A protein surface made mostly of loops, and rich in proline and small residues, gives a binder little to grip. With no charged side chains to pair with, recognition must rely on close nonpolar packing and on hydrogen bonds to exposed backbone. The site considered here, on the IGFBP N-terminal domain of mouse insulin-like growth factor-binding protein 1, poses this problem to an antibody Fv. All structures are computed, and every statement about binding is a prediction drawn from a modelled interface rather than a measurement.

The target sequence is: QPWHCAPCTAERLGLCPPVPASCPEISRPAGCGCCPTCALPMGAACGVATARCAQGLSCRALPGEPRPLHALTRGQGACVPE

The starting design is: VH: QVQLQESGPGLVKPSETLSLTCTVSGFSISDAIWHWVRQAPGKGLEWLGVINPVGNTDYNTPFTSRLTISVDTSKNQFSLKLSSVTAADTAVYYCARQPGYYFDHWGQGTLVTVSS VL: EIVLTQSPDFQSVTPKEKVTITCRASQSVGFLLHWYQQKPDQSPKLLIKHASTLHSGIPSRFSGSGSGTDFTLTINSLEAEDAATYYCQQSYSSYPTFGQGTKLEIK

Computed backbone of the complex, before any changes:
Amino acid sequence: QPWHCAPCTAERLGLCPPVPASCPEISRPAGCGCCPTCALPMGAACGVATARCAQGLSCRALPGEPRPLHALTRGQGACVPE
Amino acid sequence: QVQLQESGPGLVKPSETLSLTCTVSGFSISDAIWHWVRQAPGKGLEWLGVINPVGNTDYNTPFTSRLTISVDTSKNQFSLKLSSVTAADTAVYYCARQPGYYFDHWGQGTLVTVSS
Amino acid sequence: EIVLTQSPDFQSVTPKEKVTITCRASQSVGFLLHWYQQKPDQSPKLLIKHASTLHSGIPSRFSGSGSGTDFTLTINSLEAEDAATYYCQQSYSSYPTFGQGTKLEIK
């Protein structure tokens, strides 16, 4: 196993910022994070460090982007239908 | 067909509590996110707060000490209580449904006047 | 707080003209910008969601464009029934805000 996540203890979860009540879809934490986030809606800016796109969407570089991987690392993608 | 209807007293005395109920028909209150918005006569729209199906709320900053929003899933209703009202709270009060990230259904609105 | 500033505040327009209303956000809201129509003594009615998506049942003469901070609502051939106040609203932050409104009247 190449890496191991620390457990999400009650203490770690207690430090999480609250998810807004207006969030229609709560997303699981990325990677080894413990805090839930609000999933990104259609058209929202996204990238490798942002919250996940809502169910049925994926984060893609914009059409015509000359450097798609560079754009995604800078959060310049958009959540679009899969 | 989804319908929202505000109900409650149209006249409230200063310093008392304004209490309104939004009755939802044609849709389960547990399946969306619900808002209160008001509009003073001749003025724009002012967001008051939100409640989600599990009962979590967020309130607009000026109202955090006076506003309570609650949900009664057995009656398919959600409610607003605004304490310590003044004439500045005179407005049309709307309830609204958030299915995604926008308000797609609004109640008809109910005018509440704060006056002695 | 994300402030939405609409322009113009008021416009008197002739039927069949093209009308453009703008909404400027104080910070980027992505595509999370929506447009509502409110006729006198009525509740708001959703016209455009996510900057450019026409809501079900709304006439095709209405369209929206923009992203980030600058958004436009367009009415391509104004009809008398379009006399109303128009509001933009953002849902990017944890609490929504509305623009101050744009009132359209028919000449």
């Amino acid at each position: 196993q190449p890496w191991h996540c620390a457990p999400c203890t009650a203490e770690r979860l207690g430090l999480c910022p609250p998810v807004p009540a207006s969030c229609p879809e709560i997303s699981r934490p990325a990677g080894c994070g413990c805090c839930p986030t609000c999933a990104l809606p259609m058209g929202a800016a996204c990238g490798v460090a942002t919250a996940r796109c809502a169910q049925g969407l994926s984060c893609r570089a914009l059409p015509g982007e000359p450097r798609p991987l560079h754009a995604l690392t800078r959060g310049q993608g958009a959540c679009v239908p899969e | 067909q989804v319908q929202l209807q505000e109900s409650g007293p149209g006249l409230v005395k200063p310093s008392e509590t304004l209490s309104l109920t939004c009755t939802v028909s044609g849709f389960s209150i547990s399946d969306a996110i619900w808002h209160w918005v008001r509009q003073a006569p001749g003025k724009g729209l002012e967001w008051l707060g939100v409640i989600n199906p599990v009962g979590n709320t967020d309130y607009n900053t000026p109202f955090t000490s006076r506003l309570t929003i609650s949900v009664d899933t057995s009656k398919n209703q959600f409610s607003l209580k605004l304490s310590s009202v003044t004439a500045a709270d005179t407005a049309v009060y709307y309830c609204a449904r958030q299915p995604g990230y926008y308000f797609d259904h609004w109640g008809q609105g109910t005018l509440v006047t704060v006056s002695s | 707080e994300i402030v939405l500033t609409q322009s113009p505040d008021f416009q008197s327009v002739t039927p069949k003209e093209k009308v453009t209303i703008t909404c400027r956000a104080s910070q980027s809201v992505g595509f999370l910008l929506h447009w509502y129509q409110q006729k006198p003594d009525q509740s708001p009615k959703l016209l455009i969601k996510h900057a450019s998506t026409l809501h079900s049942g709304i006439p095709s003469r209405f369209s929206g464009s923009g992203s980030g901070t600058d958004f436009t609502l367009t009415i391509n051939s104004l009809e008398a029934e379009d006399a109303a106040t128009y509001y933009c609203q953002q849902s990017y932050s944890s609490y929504p805000t509305f623009g101050q409104g744009t009132k359209l009247e028919i000449k």

Binder residues are marked VH or VL and numbered sequentially along each chain, not by an antibody convention. At the start, VH N52 and D58 in CDR-H2 hydrogen-bond to the backbone of target A21, and VH Q98 in CDR-H3 to that of target S22. VH I33 and V50 pack against target S22, the isoleucine also reaching P24. VH Y101 lies against target P24 and P41 and bonds to the backbone of A39. VL F31, L32 and S94 rest on target G43, P41 and P20, respectively.

Round 1 introduces VH I33W+D58F. One would expect this variant to bind more weakly than the starting design, which is retained. The model finds no reliable placement for it, so any explanation is an inference. Phenylalanine cannot reproduce the aspartate's hydrogen bond to target A21, and tryptophan may be too large for the space beside target S22 and P24.

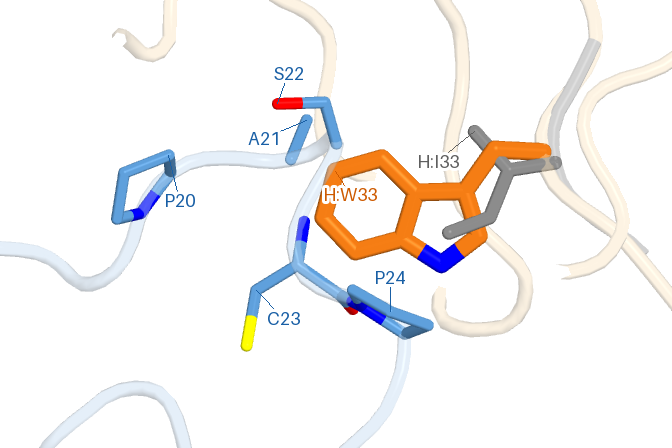
VH I33W laid onto the earlier design's pose, with the old side chain in gray, the new one in orange and target P20 to P24 in blue. Dashes in these pictures mark polar contacts in a single prediction; some don't hold up in repeat predictions, and the text doesn't count them.

For round 2, VH I33L+Y101Q with VL F31L+L32W, the model expects binding to fall. No dependable arrangement of the complex emerges. Glutamine removes the ring that lies against target P24 and P41, while tryptophan adds bulk at the VL contact with that same P41. Either could disturb the fit, as could the two leucines.

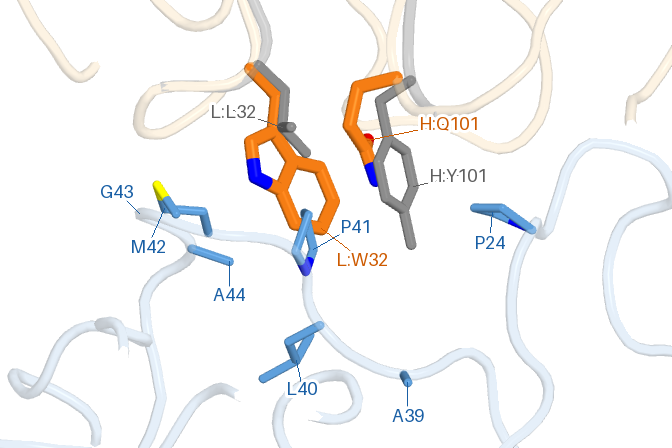
VH Y101Q and VL L32W superimposed on the earlier design's pose, near target P24, A39, P41 and G43.

If the round 3 replacements, VH I29V+Y101W, were made, binding is predicted to improve, and this variant becomes the best design so far. Tryptophan gives up the tyrosine's hydrogen bond to target A39, but keeps P24 and P41 and extends to C38. VH N52 also gains packing against target A21. The broader indole ring plausibly suits this nonpolar patch of proline and cysteine, although an indirect contribution from VH position 29, which has no stable contact before or after, cannot be excluded.

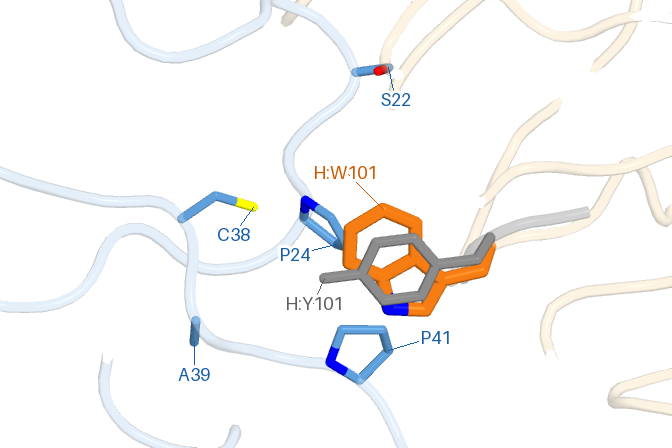
VH Y101W beside target P24, C38, A39 and P41.

Round 4 combines VH I33L+N52S+G100A with VL F31Y, and the computed verdict is much weaker binding. The complex cannot be modelled with confidence. Serine may be too short to keep the asparagine's bond and packing at target A21, and leucine reshapes the contact with target S22. Alanine also adds a methyl group where VH G100 already grazes target P24.

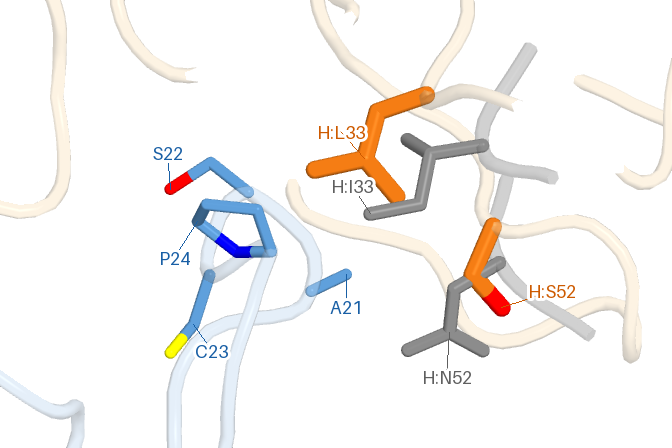
VH I33L+N52S with target A21, S22, C23 and P24.

Examined in silico, round 5, VH V29I+W101Y with VL L32F, looks like a step down. Its geometry is uncertain. The VH replacements undo round 3, removing the indole that reaches target C38, so the variant differs from the start only at VL position 32. That comparison suggests that phenylalanine fits less readily than leucine against target P41.

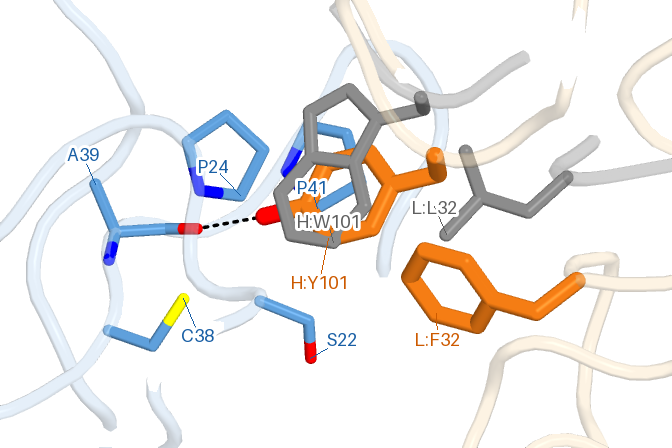
VH W101Y and VL L32F near target P24, C38 and P41.

In round 6, one would expect VH I33T+H35W to bind far more weakly than the best design so far. No trustworthy pose is available to explain this. VH H35 only brushes target S22, and tryptophan there may crowd the interface, while threonine makes the neighbouring VH I33 contact with that serine smaller and more polar.

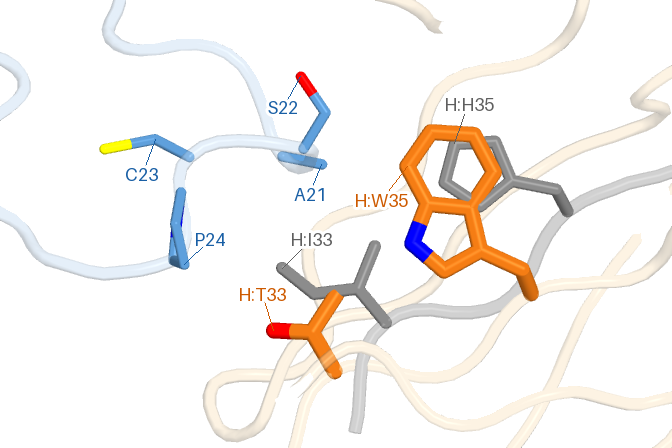
VH I33T+H35W facing target A21 to P24.

For round 7, VH I33L with VL F31L+S94D, the model expects binding to fall sharply. The new contacts are unresolved, but the original residues pack on target S22, G43 and P20, respectively. Aspartate would place a charge against a proline ring that cannot compensate for lost hydration, a plausible cost that is not separable from those of the other replacements.

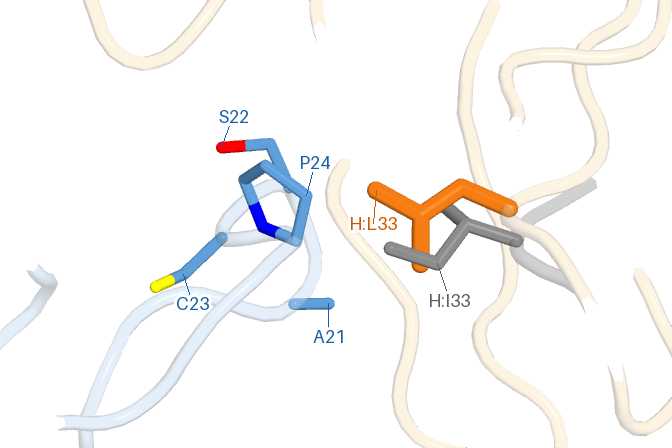
VH I33L alongside target A21, S22, C23 and P24.

Were VH N52R and VL F31Y+S94G made, as in round 8, predicted binding would be severely compromised. The model does not settle on a bound arrangement. A long arginine probably cannot fit where asparagine meets the backbone of target A21, and glycine removes the side chain next to target P20 while potentially loosening CDR-L3.

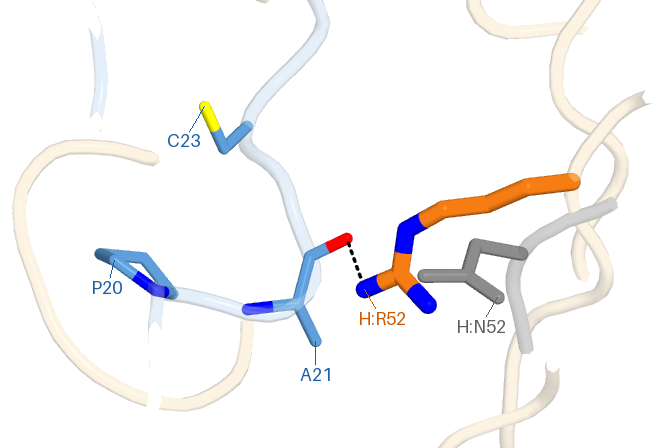
VH N52R near target P20, A21 and C23.

Round 9 combines VH P53R+V54Y+G100S with VL S94A, and the computed verdict is improved binding. All four are carried forward. Two CDR-H2 positions that had no stable contact now engage the target: VH R53 hydrogen-bonds to the backbone of P24, and VH Y54 packs on I26. VH S100 skims target P24 as glycine did, and VL A94 keeps the contact with target P20, its methyl group a reasonable match for proline. The wider CDR-H2 footprint is the likeliest explanation, though no replacement is tested alone.

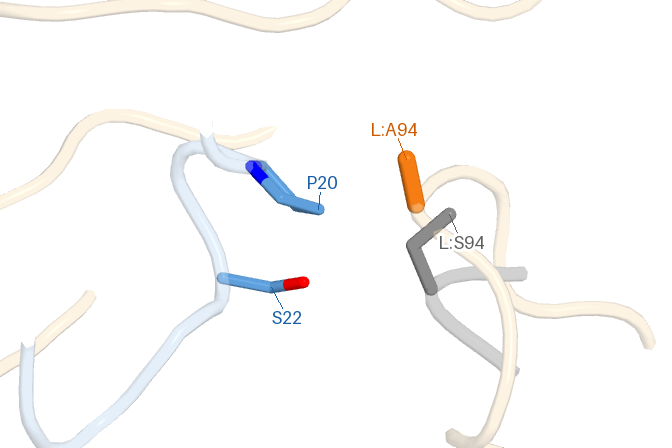
VL S94A with target P20 and S22.

Assessed computationally, round 10, VH N56R+P99S with VL Y92K, looks like an upgrade and becomes the best design so far. The contacts do not readily explain why. VH R56 lightly touches target P18 and V19 as well as the A21 that asparagine grazed, and neither of the other positions has a persistent contact before or after. Meanwhile, VH N52 loses its hydrogen bond to target A21 and retains only its packing.

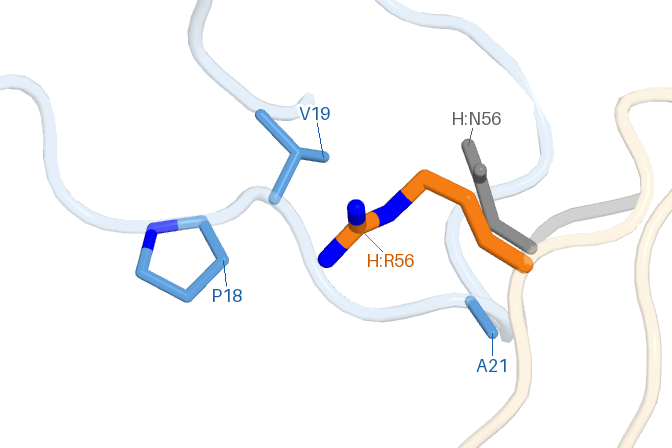
VH N56R beside target P18, V19 and A21.

One would expect the round 11 variant, VH N52D+R53Q+D58N, to bind far more weakly. It has no credible modelled pose. Exchanging asparagine and aspartate preserves size, but moves a negative charge and rearranges donors and acceptors around target A21, which may spoil the match to its backbone. Glutamine may also fall short of the target P24 backbone that VH R53 reaches.

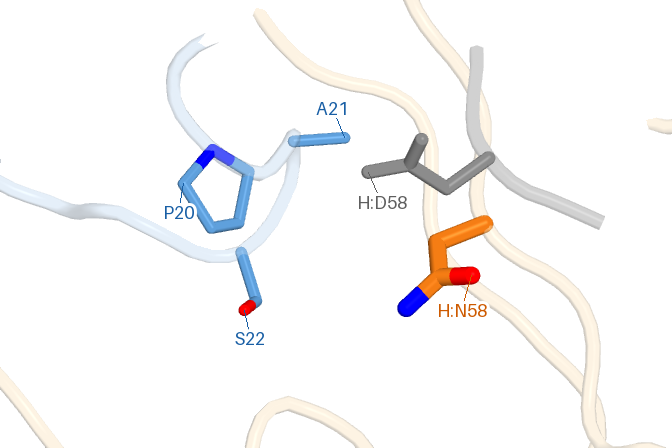
VH D58N next to target P20, A21 and S22.

For round 12, VH W34V+R56N+S100G+W101Y, the model expects binding to decline. VH Y101 recovers the hydrogen bond to target A39 but loses C38, and VH N56 withdraws from target P18 and V19. At target A21, VH N52 regains its bond while VH D58 loses its packing. The restored hydrogen bonds apparently do not offset the lost surface, although replacing VH W34, which has no steady target contact, could also disturb the domain's interior.

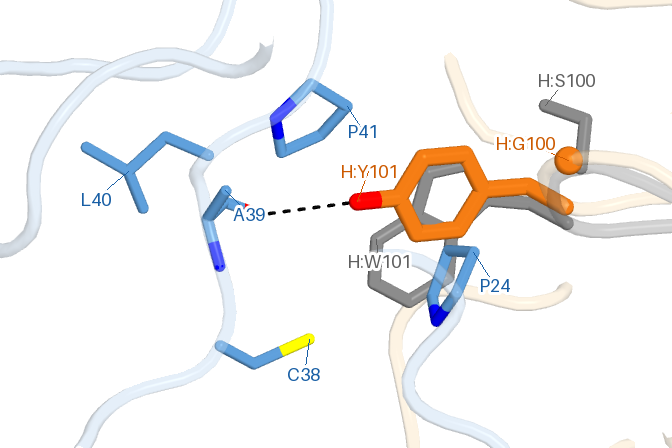
VH S100G+W101Y with target P24, C38, A39 and P41.

If VH R56M+W101F were made, as in round 13, modelled binding would be reduced. Phenylalanine packs on the same target residues as tryptophan, P24, C38 and P41. Methionine loses the glancing contact with target P18, and VH N52 again bonds to target A21. The smaller ring may cover its patch less fully, or the arginine's reach or charge may matter.

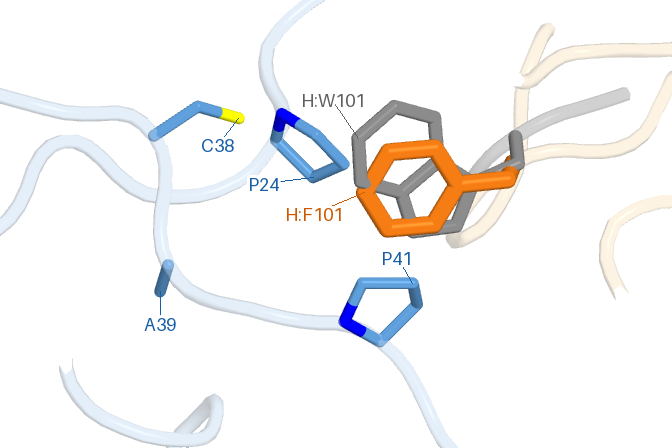
VH W101F against target P24, C38, A39 and P41.

Round 14 introduces VH V50I+R56A+D58A+W101F, and the predicted verdict is greatly worsened binding. The binder can no longer be placed reliably. Since round 13 retains a defined interface with the same phenylalanine, suspicion falls on the other replacements. VH D58A removes the carboxylate beside the target A21 backbone, VH R56A shortens a peripheral side chain, and VH V50I adds bulk near target A21 and S22.

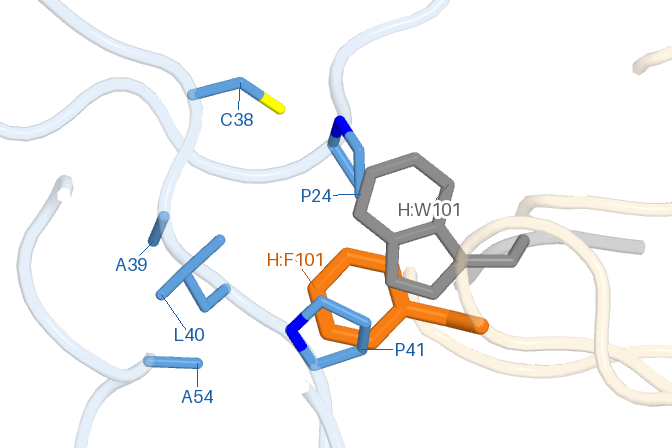
VH W101F among target P24, C38, A39, L40 and P41.

In silico, round 15, VH I33M+N52I with VL A94F, looks like a substantial downgrade. The bound geometry is again in doubt. The replaced residues pack on consecutive target residues, S22, A21 and P20, and longer or bulkier side chains may hold that loop away from the binder despite adding nonpolar surface.

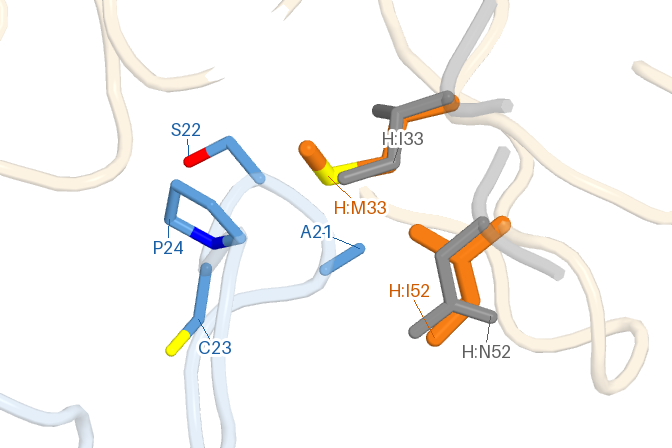
VH I33M+N52I overlaid on the earlier design's pose, with target A21 to P24.

In round 16, one would expect VH R53P+S99G with VL F31T+K92Y to bind less tightly than the best design so far. Proline loses the hydrogen bond to target P24, and threonine exchanges packing on target G43 for a faint contact with M42. Either loss could account for the result, which comes despite the return of the bond from VH N52 to target A21. The other two positions still make no lasting contact.

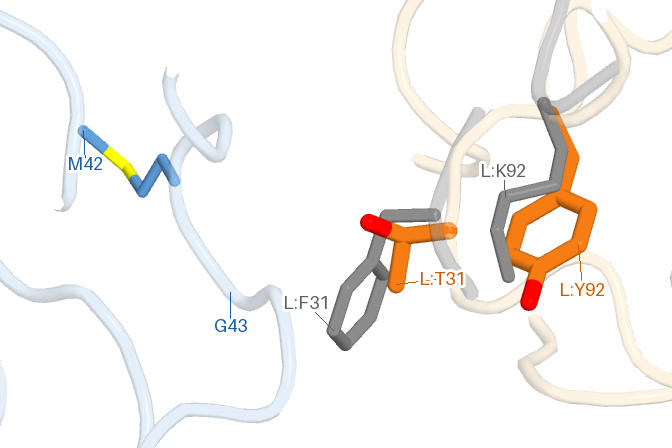
VL F31T+K92Y shown with target M42 and G43.

For round 17, VH F103L with VL F31L, the model expects binding to hold about level, and the variant is not adopted. VL L31 packs on target M42 in place of G43, while VH position 103 makes no steady contact in either form. One nonpolar contact seems to substitute for another, hinting that VL F31L is not the main liability in rounds 2 and 7.

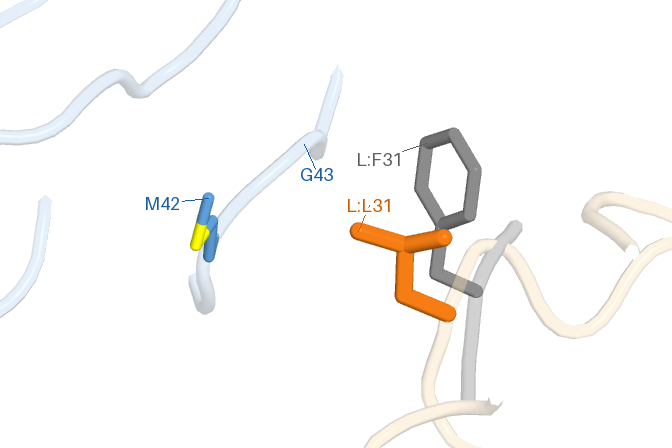
VL F31L beside target M42 and G43.

If VH W101F and VL A94T were made, as in round 18, binding is predicted to suffer. Both positions keep their target partners, P24, C38 and P41 for the ring and P20 for the smaller residue, so the contacts offer no direct explanation. A preference for the larger indole would agree with round 13, but the branched, polar threonine may also contribute.

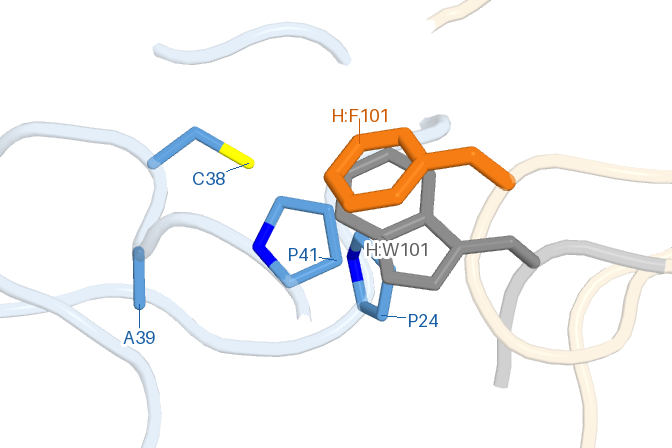
VH W101F with target P24, C38, A39 and P41.

The best design overall is that of round 10, carrying VH I29V+P53R+V54Y+N56R+P99S+G100S+Y101W and VL Y92K+S94A. It is predicted to bind far better than the start, although its modelled interface is only moderately confident.

Its sequence is: VH: QVQLQESGPGLVKPSETLSLTCTVSGFSVSDAIWHWVRQAPGKGLEWLGVINRYGRTDYNTPFTSRLTISVDTSKNQFSLKLSSVTAADTAVYYCARQSSWYFDHWGQGTLVTVSS VL: EIVLTQSPDFQSVTPKEKVTITCRASQSVGFLLHWYQQKPDQSPKLLIKHASTLHSGIPSRFSGSGSGTDFTLTINSLEAEDAATYYCQQSKSAYPTFGQGTKLEIK

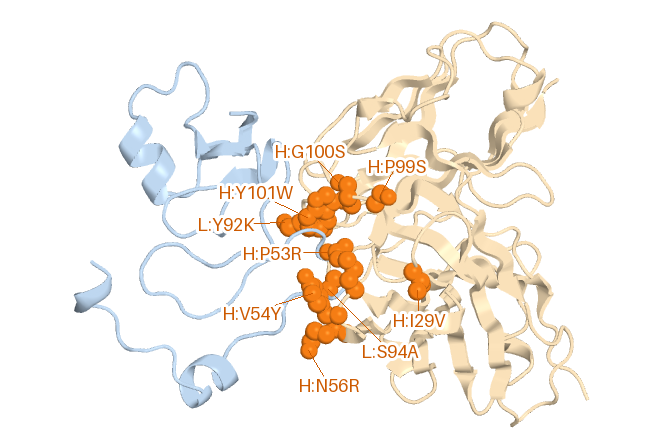
The whole final complex, with the target in pale blue, the binder in pale orange and side chains that differ from the start as orange spheres.

The predictions favor a binder that fits closely around target P20 to P24. VH I33, N52, D58 and Q98 form this core, with the last two hydrogen-bonding to the target backbone. Every variant that alters VH I33, N52 or D58 fares worse, though always in company with other replacements, and VH Q98 is never varied. Around the core, the favored designs place tryptophan at VH 101 over target P24, C38 and P41, a long hydrogen-bond donor at VH 53, and an aromatic ring at VH 54 against target I26, with less clear support for arginine at VH 56. They keep a small residue at VL 94, leucine at VL 32, and a nonpolar side chain, phenylalanine or leucine, at VL 31. The predictions argue against crowding the core, rearranging its charges, shrinking the VH 101 ring, or setting a bulky or charged group against target P20.